User: The target is a DUF2948 domain-containing protein from a Paracoccaceae bacterium: MTVVLKKQGRKINLKAETNEDLLIMATLTQDALIKITNVKWAKKKKRFLILMTRFCWELDDSVLSNIKNSQRTNSIMSFDTVLAVRSKGIDQYNTNIILSLLTIKFHDSINRGKEIELIFSGGGNIILSVECIDIILKDVSKKFQSTASSIPTHSVINSDD

The starting binder is a nanobody: QVQLVESGGGLVQAGDSLRLACAASGILLLPKVIGWFRQAPGKEREYIARISLLGLSTYYADSVKGRYTISRDNAKNTAYLQMNSLKPEDTANYYCAARTPRPRYPGEEAYAYWGQGTQVTVSS

Predicted starting complex, target first:
């Protein structure tokens, strides 16, 4: 796993290429909050993008603090080599829905090939058909103390179109 | 269910080194924080070391600073405690422990999962 951390603010910039790397990213993004409108598939580039607010699990202070003092940051998760996207159990018509990420799993089967599954609290999922694991997780803001009201409202993801 | 298993304990001479391992299993996600504790007979449990998820933050008690090194290998879901320059006063039962993802309530126990311990005995 390739770890690039900026000295100031300890912003995460990680690349995952193996299932073991993916477990680290899934752990870092547990309970991350995602507005459904901050999810984009750039089909021509084979790139799936998520803007999220994640809890800073890597900081001891975040784990030691009570819930009201927990630190969060805004992060982009970028999945490359994405051939197809499908979902289950997500009401796409309600753009006010906020997803809470439970975990990310990789599946490699003869019948379906390679897939990355994003599993959300409440039972919904997004499934990406991929050629390989090629994922970047990058922090894009300073850390802030948050209750659930600090979800990103404007996406830089759309500027790539 | 998270299960932690310590290994690497034993009987050694003063000045020797030992490496303890803490293997985690039955987890969906990696432990966010892994800690090491020790307890000598008749004494209170001592918190001796801690490592964060990415290994960027560590803690050592003054009694072990400079002699002990904590590390983790997230690919193997295992933490290690390298113990150098061991002294008879390091004799204790050594435990690893892991934190839940985050406390749900103020005052919730920070280390929810504990190993059964591995004995380290240092003779003169």

Where do they meet?

Reply: Numbering runs sequentially along each chain rather than by an antibody scheme. The binder's CDR1 and CDR2 loops cover a helical stretch of the target that includes Leu23, Ile24, Thr27 and Leu28. CDR2 also reaches the target's acidic Glu58 and Asp60, while CDR3 lies against its Phe55, Trp57 and Leu64. All structures and binding changes here are computed predictions, not observations.

Each mutant is compared with the reference, the best design so far, and its mutations are kept only if it does better.

User: True or false: relative to the starting design, R99K would favor binding.

Reply: False; it is predicted to disfavor binding. In CDR3, Arg99 rests against target Leu64. Lysine instead forms a salt bridge with target Asp61, and the binder shifts. The new charge pair apparently does not repay the loss of arginine's longer, broader side chain.

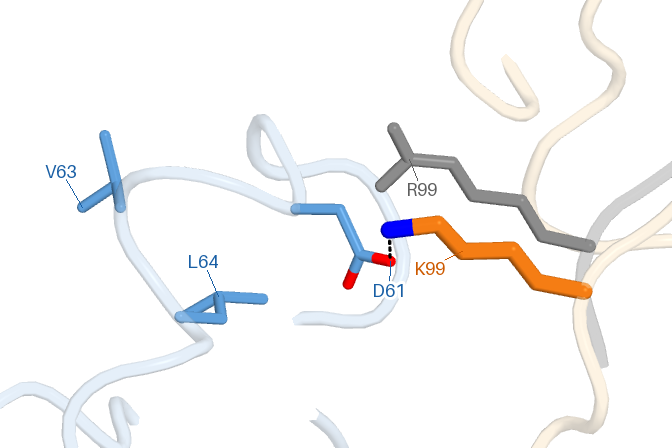
R99K near target Asp61, Val63 and Leu64, with the old side chain gray, the new one orange and target residues blue. Dashes in these pictures mark polar contacts in a single prediction; a bond that most other predictions lack is treated as absent in the text.

User: Would L30P, Y105G and A112Q together be a step backward?

Reply: Yes, predicted binding worsens greatly. In CDR1, Leu30 packs against target Leu23, Ile24 and Thr27. Proline keeps the backbone hydrogen bond to Thr27 but no longer packs against it, and the binder moves. Binder positions 105 and 112 make no stable contact before or after, so proline is the likeliest cause, though it is not isolated.

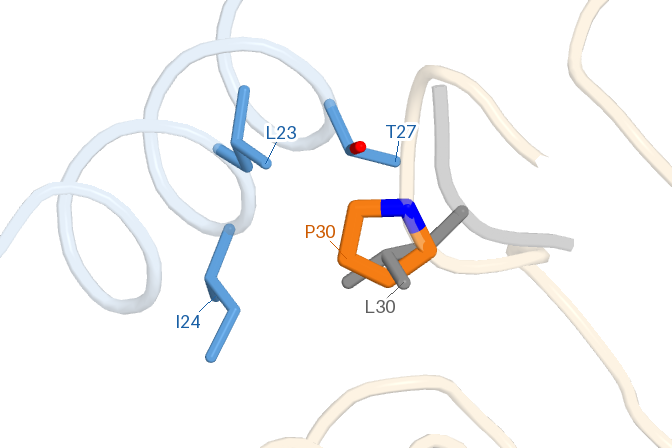
L30P beside target Leu23, Ile24 and Thr27.

User: Can L54F with R99Y be regarded as beneficial for engaging the target?

Reply: No, the pair is predicted to be detrimental. In CDR2, Phe54 keeps leucine's contacts with target Leu28 and Glu58 and adds Leu5 and Ile24. However, binder Tyr99 loses target Leu64, and binder Leu53 slips off target Leu28 as the pose changes. These losses may outweigh the ring's extra packing.

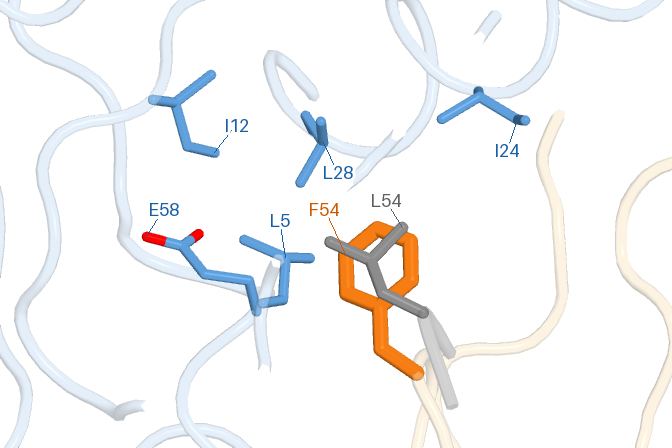
L54F among target Leu5, Ile12, Ile24, Leu28 and Glu58.

User: Would you expect L30Q to destabilise the complex?

Reply: Yes, it is predicted to be severely destabilised, and the binder can no longer be placed reliably. Glutamine would bring a polar amide to target Leu23 and Ile24, which suggests that this patch needs leucine's hydrophobic surface.

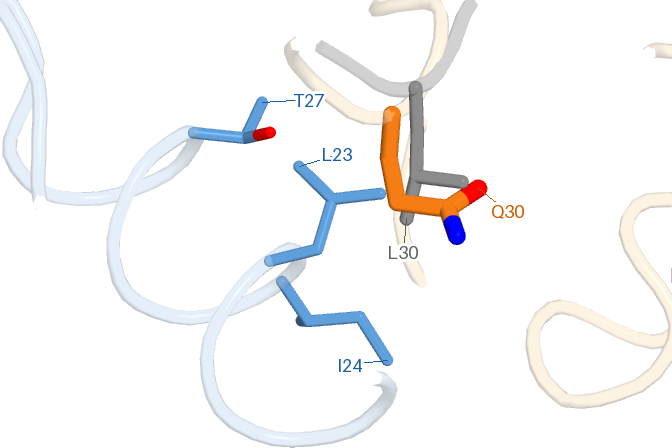
L30Q with target Leu23, Ile24 and Thr27.

User: What do L28Q, P101R and P106T do to affinity?

Reply: They raise predicted affinity, and this mutant becomes the reference. Binder residue 28 only grazes the target before and after. In CDR3, Arg101 touches target Trp57 less than proline did, and Thr106 just reaches target Val63.

The gain may come from a shift in pose: binder Tyr47 now meets target Val63, binder Ser57 hydrogen-bonds to target Asp61, and binder Arg99 pairs with target Asp60. No single mutation can be credited.

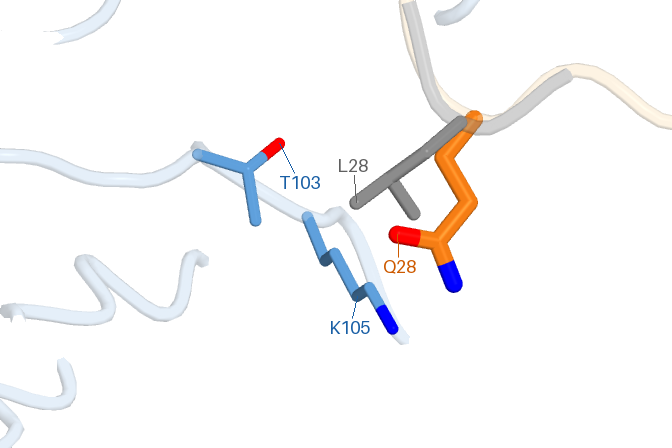
L28Q near target Thr103 and Lys105.

User: True or false: L29T with P103F would favor binding over the new reference.

Reply: False; computed binding is weaker. In CDR1, Leu29 covers target Ala26, Thr27 and Gln30. The smaller threonine gains a hydrogen bond to Gln30 but gives up Ala26, while binder Phe103 only skims the surface. The binder also moves and loses the three contacts it just gained, so either mutation could be responsible.

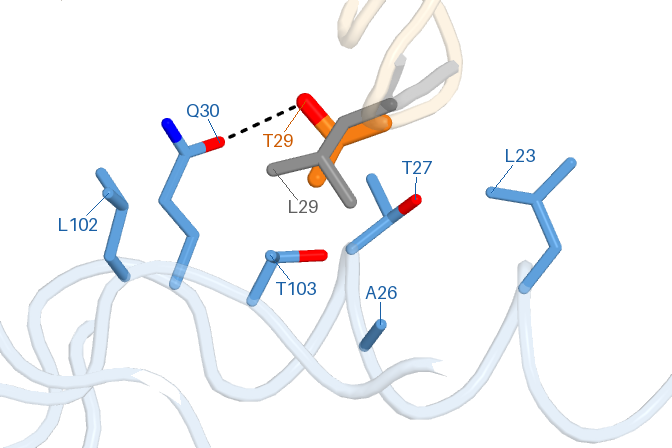
L29T beside target Ala26, Thr27 and Gln30.

User: Would L53K be a step backward?

Reply: Yes, predicted binding worsens sharply. In CDR2, Leu53 sits against target Thr27 and Leu28, and with lysine no dependable arrangement emerges. Burying a charge against these uncharged helix residues is probably too costly.

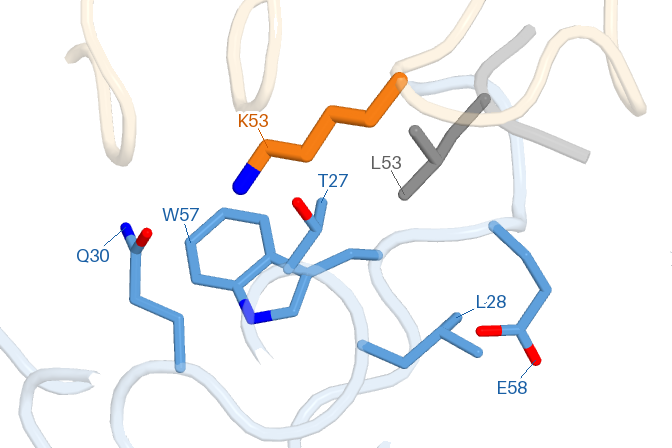
L53K with target Thr27, Leu28, Trp57 and Glu58.

User: Can L30P, Y105T and T106S be regarded as beneficial?

Reply: No, they are predicted to be detrimental. Binder Pro30 retains only target Leu23, losing Ile24 and both the packing and the hydrogen bond at Thr27. The two CDR3 positions stay marginal to the interface, so the loss of leucine again seems the best explanation.

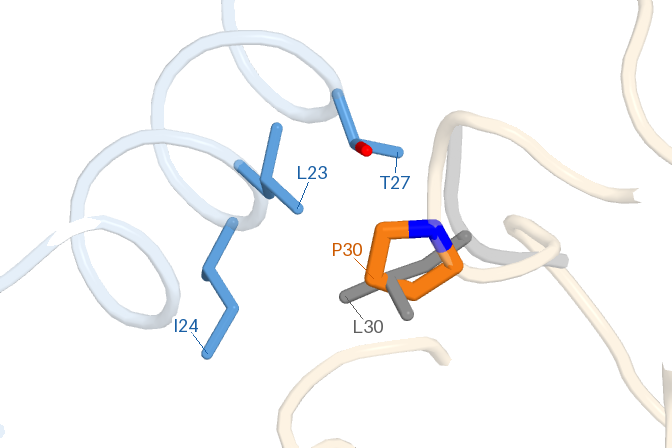
L30P near target Leu23, Ile24 and Thr27.

User: Would you expect L29K, R50S and G107F to destabilise the complex?

Reply: Yes, the modelled complex is much less stable. Binder Lys29 only brushes the helix that leucine packed against. In CDR2, Ser50 trades arginine's contacts with target Asp61 and Val63 for a hydrogen bond to Ser62. Binder Phe107 gains packing against target Ser62 and Val63, but that seems too little to offset a lost hydrophobic contact and a lost positive charge beside an acidic stretch.

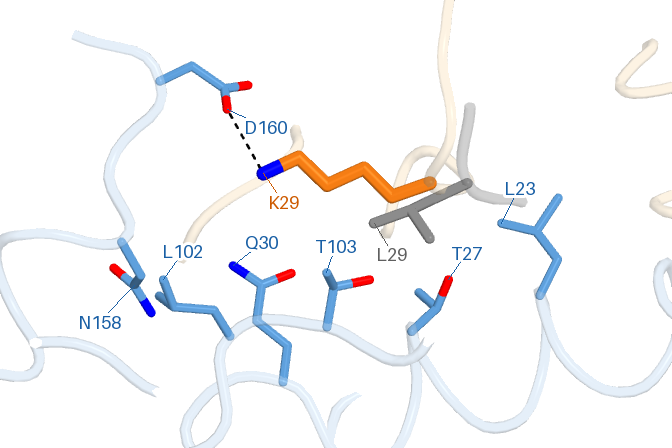
L29K near target Leu23, Thr27 and Gln30.

User: What do R104Q and Y105G do to affinity?

Reply: They raise it in the prediction, and both join the reference. Neither original CDR3 residue holds the target, and afterwards only Gly105 grazes it, at Ser65. The binder settles differently, with its Arg50 forming a salt bridge to target Asp60 and its Arg99 switching to target Asp61, although its Tyr47 leaves target Val63. A more flexible loop may permit this pairing, but the two mutations' effects cannot be separated.

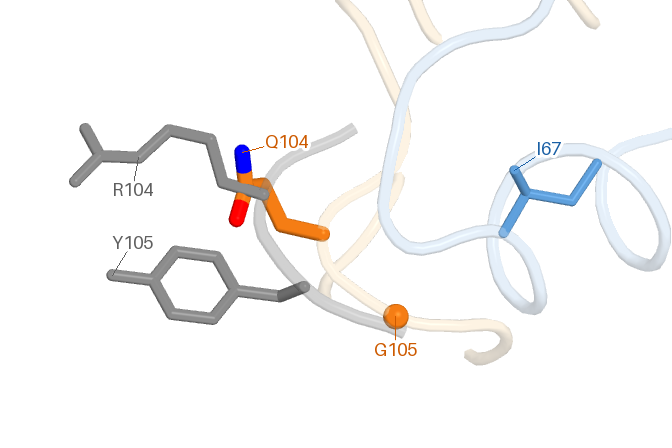
Y105G and R104Q with target Ile67.

User: True or false: Q28T, L30P and Q104R would favor binding.

Reply: False; they are expected to disfavor it. Binder Pro30 again keeps only target Leu23, and neighbouring binder Leu29 loses target Ala26 and Gln30. Binder positions 28 and 104 make little or no contact either way. A loosened CDR1 is a plausible cause, though restoring Arg104 may contribute.

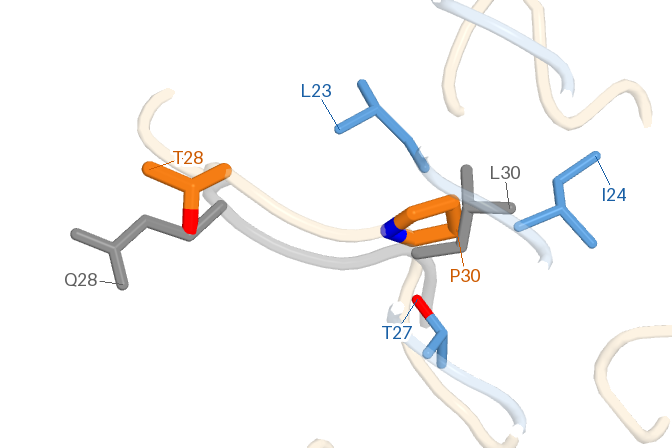
L30P and Q28T with target Leu23, Ile24 and Thr27.

User: Would A112Q alone be a step backward?

Reply: No, it is a predicted step forward, and it enters the reference. Neither alanine nor glutamine at this CDR3 position has a lasting target contact. Binder Arg99 gains packing against target Asp61, but the contacts do not show why. This mutation was also in the poorly faring mutant with L30P and Y105G, so a combination's result need not describe each part.

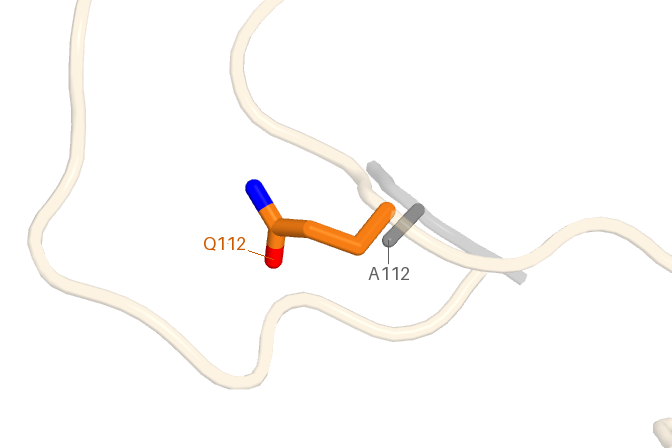
A112Q, with no target residue near enough to draw.

User: Can K32W be regarded as beneficial?

Reply: No, it is predicted to be highly detrimental. In CDR1, Lys32 lies against target Thr27 and Trp57 and hydrogen-bonds to Gln30. Tryptophan leaves the binding mode uncertain. Its rigid rings probably cannot fit a space suited to a slender chain with a polar tip.

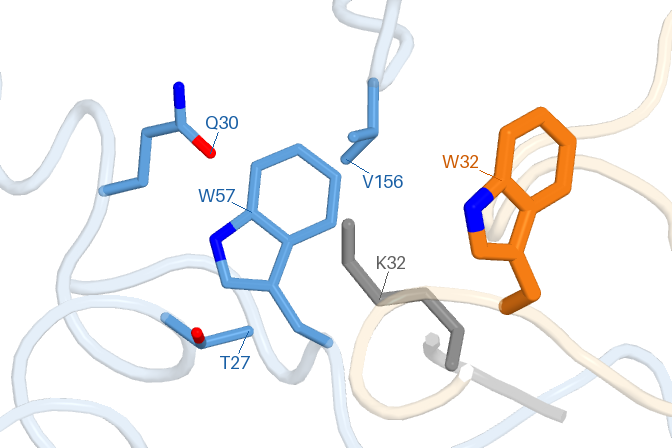
K32W beside target Thr27, Gln30 and Trp57.

User: Would you expect S52G, L53F and P103G to destabilise the complex?

Reply: Yes, strongly, according to the prediction. Binder Phe53 keeps target Thr27 and Leu28 and adds Trp57 and Glu58. But binder Gly103 largely loses proline's packing against target Leu64 and Ser65, binder Gly52 loses a faint touch on target Glu58, and framework Asn74 leaves target Ile24. The ring may displace the binder, or the glycines may loosen its loops.

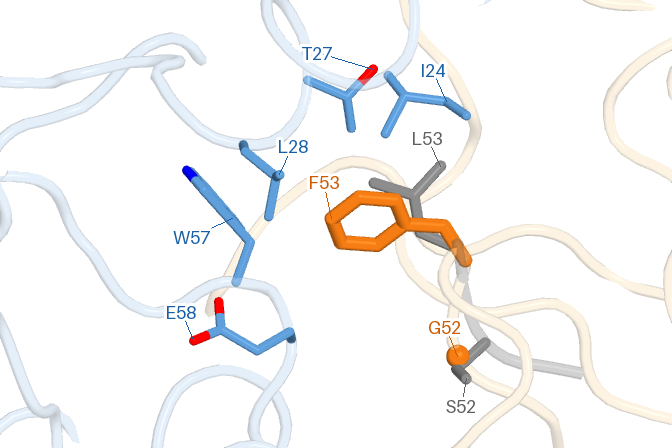
L53F and S52G near target Thr27, Leu28, Trp57 and Glu58.

User: What do Q28M, L29I and L53E do to affinity?

Reply: They lower predicted affinity greatly, leaving no trustworthy structure to inspect. Binder Glu53 would put a negative charge against target Thr27 and Leu28, near Glu58. That fits the result with lysine there, although the CDR1 mutations may share the blame.

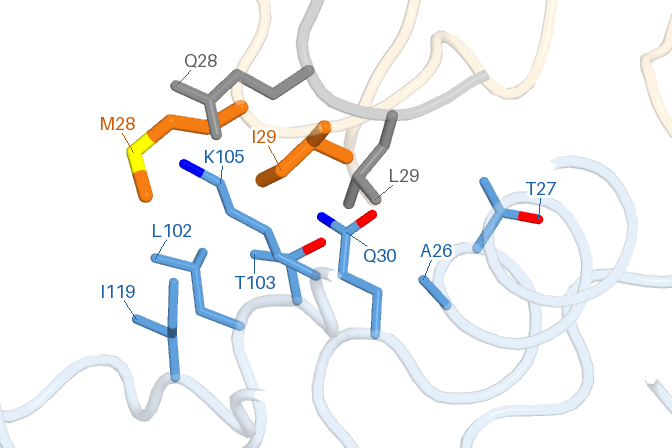
L29I and Q28M near target Ala26, Thr27, Gln30 and Thr103.

User: True or false: L30N, S52Y and S57N would favor binding.

Reply: False; modelled binding is far weaker. Binder Tyr52 lies along target residues 58 to 60 and hydrogen-bonds to Asp60 and Asp61, while binder Asn57 adds a hydrogen bond to the backbone of target Glu58. Yet binder Asn30 stops packing against target Ile24 and Thr27, and binder Arg50 and Arg99 lose packing against target Asp61. New hydrogen bonds must compete with water, and here they apparently cannot replace what is lost.

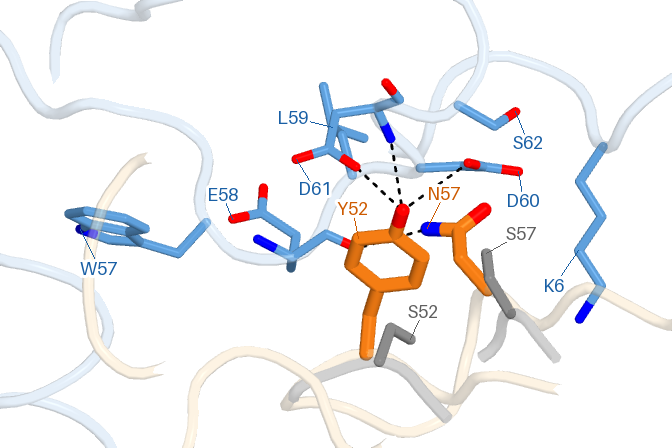
S52Y and S57N beside target Glu58, Leu59, Asp60 and Asp61.

User: Which design is best overall?

Reply: The one carrying L28Q, P101R, R104Q, Y105G, P106T and A112Q, with a confidently modelled interface and far better predicted binding than the start: QVQLVESGGGLVQAGDSLRLACAASGIQLLPKVIGWFRQAPGKEREYIARISLLGLSTYYADSVKGRYTISRDNAKNTAYLQMNSLKPEDTANYYCAARTRRPQGTGEEAYQYWGQGTQVTVSS

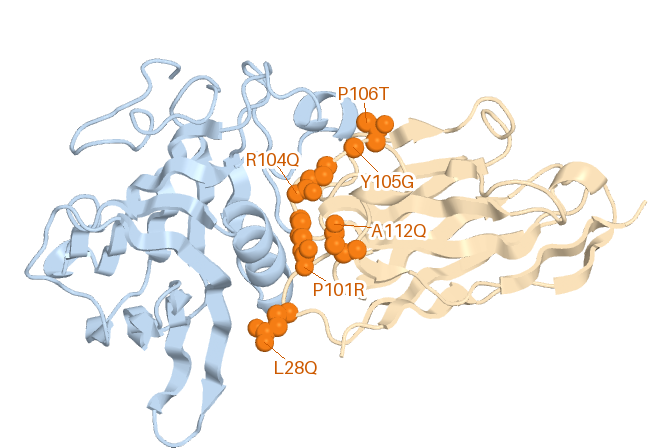
The whole final complex, with the target pale blue, the binder pale orange and side chains that differ from the start as orange spheres.

User: What does this target want from a binder?

Reply: The predictions favor leucines at binder positions 29, 30 and 53, covering the target helix from Leu23 to Leu28, with a slender Lys32 reaching target Gln30 and Trp57. Single mutations support this most directly at 30, 32 and 53. They also favor binder Arg50 and Arg99 opposite target Asp60 and Asp61. In the best design, binder Arg102 lies against target Phe55 and Trp57, and binder Pro103 against target Leu64 and Ser65.

The predicted gains come from the edges of the interface, mostly through polar residues or glycine in CDR3. The changes to avoid are proline or polar amides at binder position 30, charge at 53 and a bulky ring at 32. Extra aromatic contacts are not favored when they come with the loss of existing packing.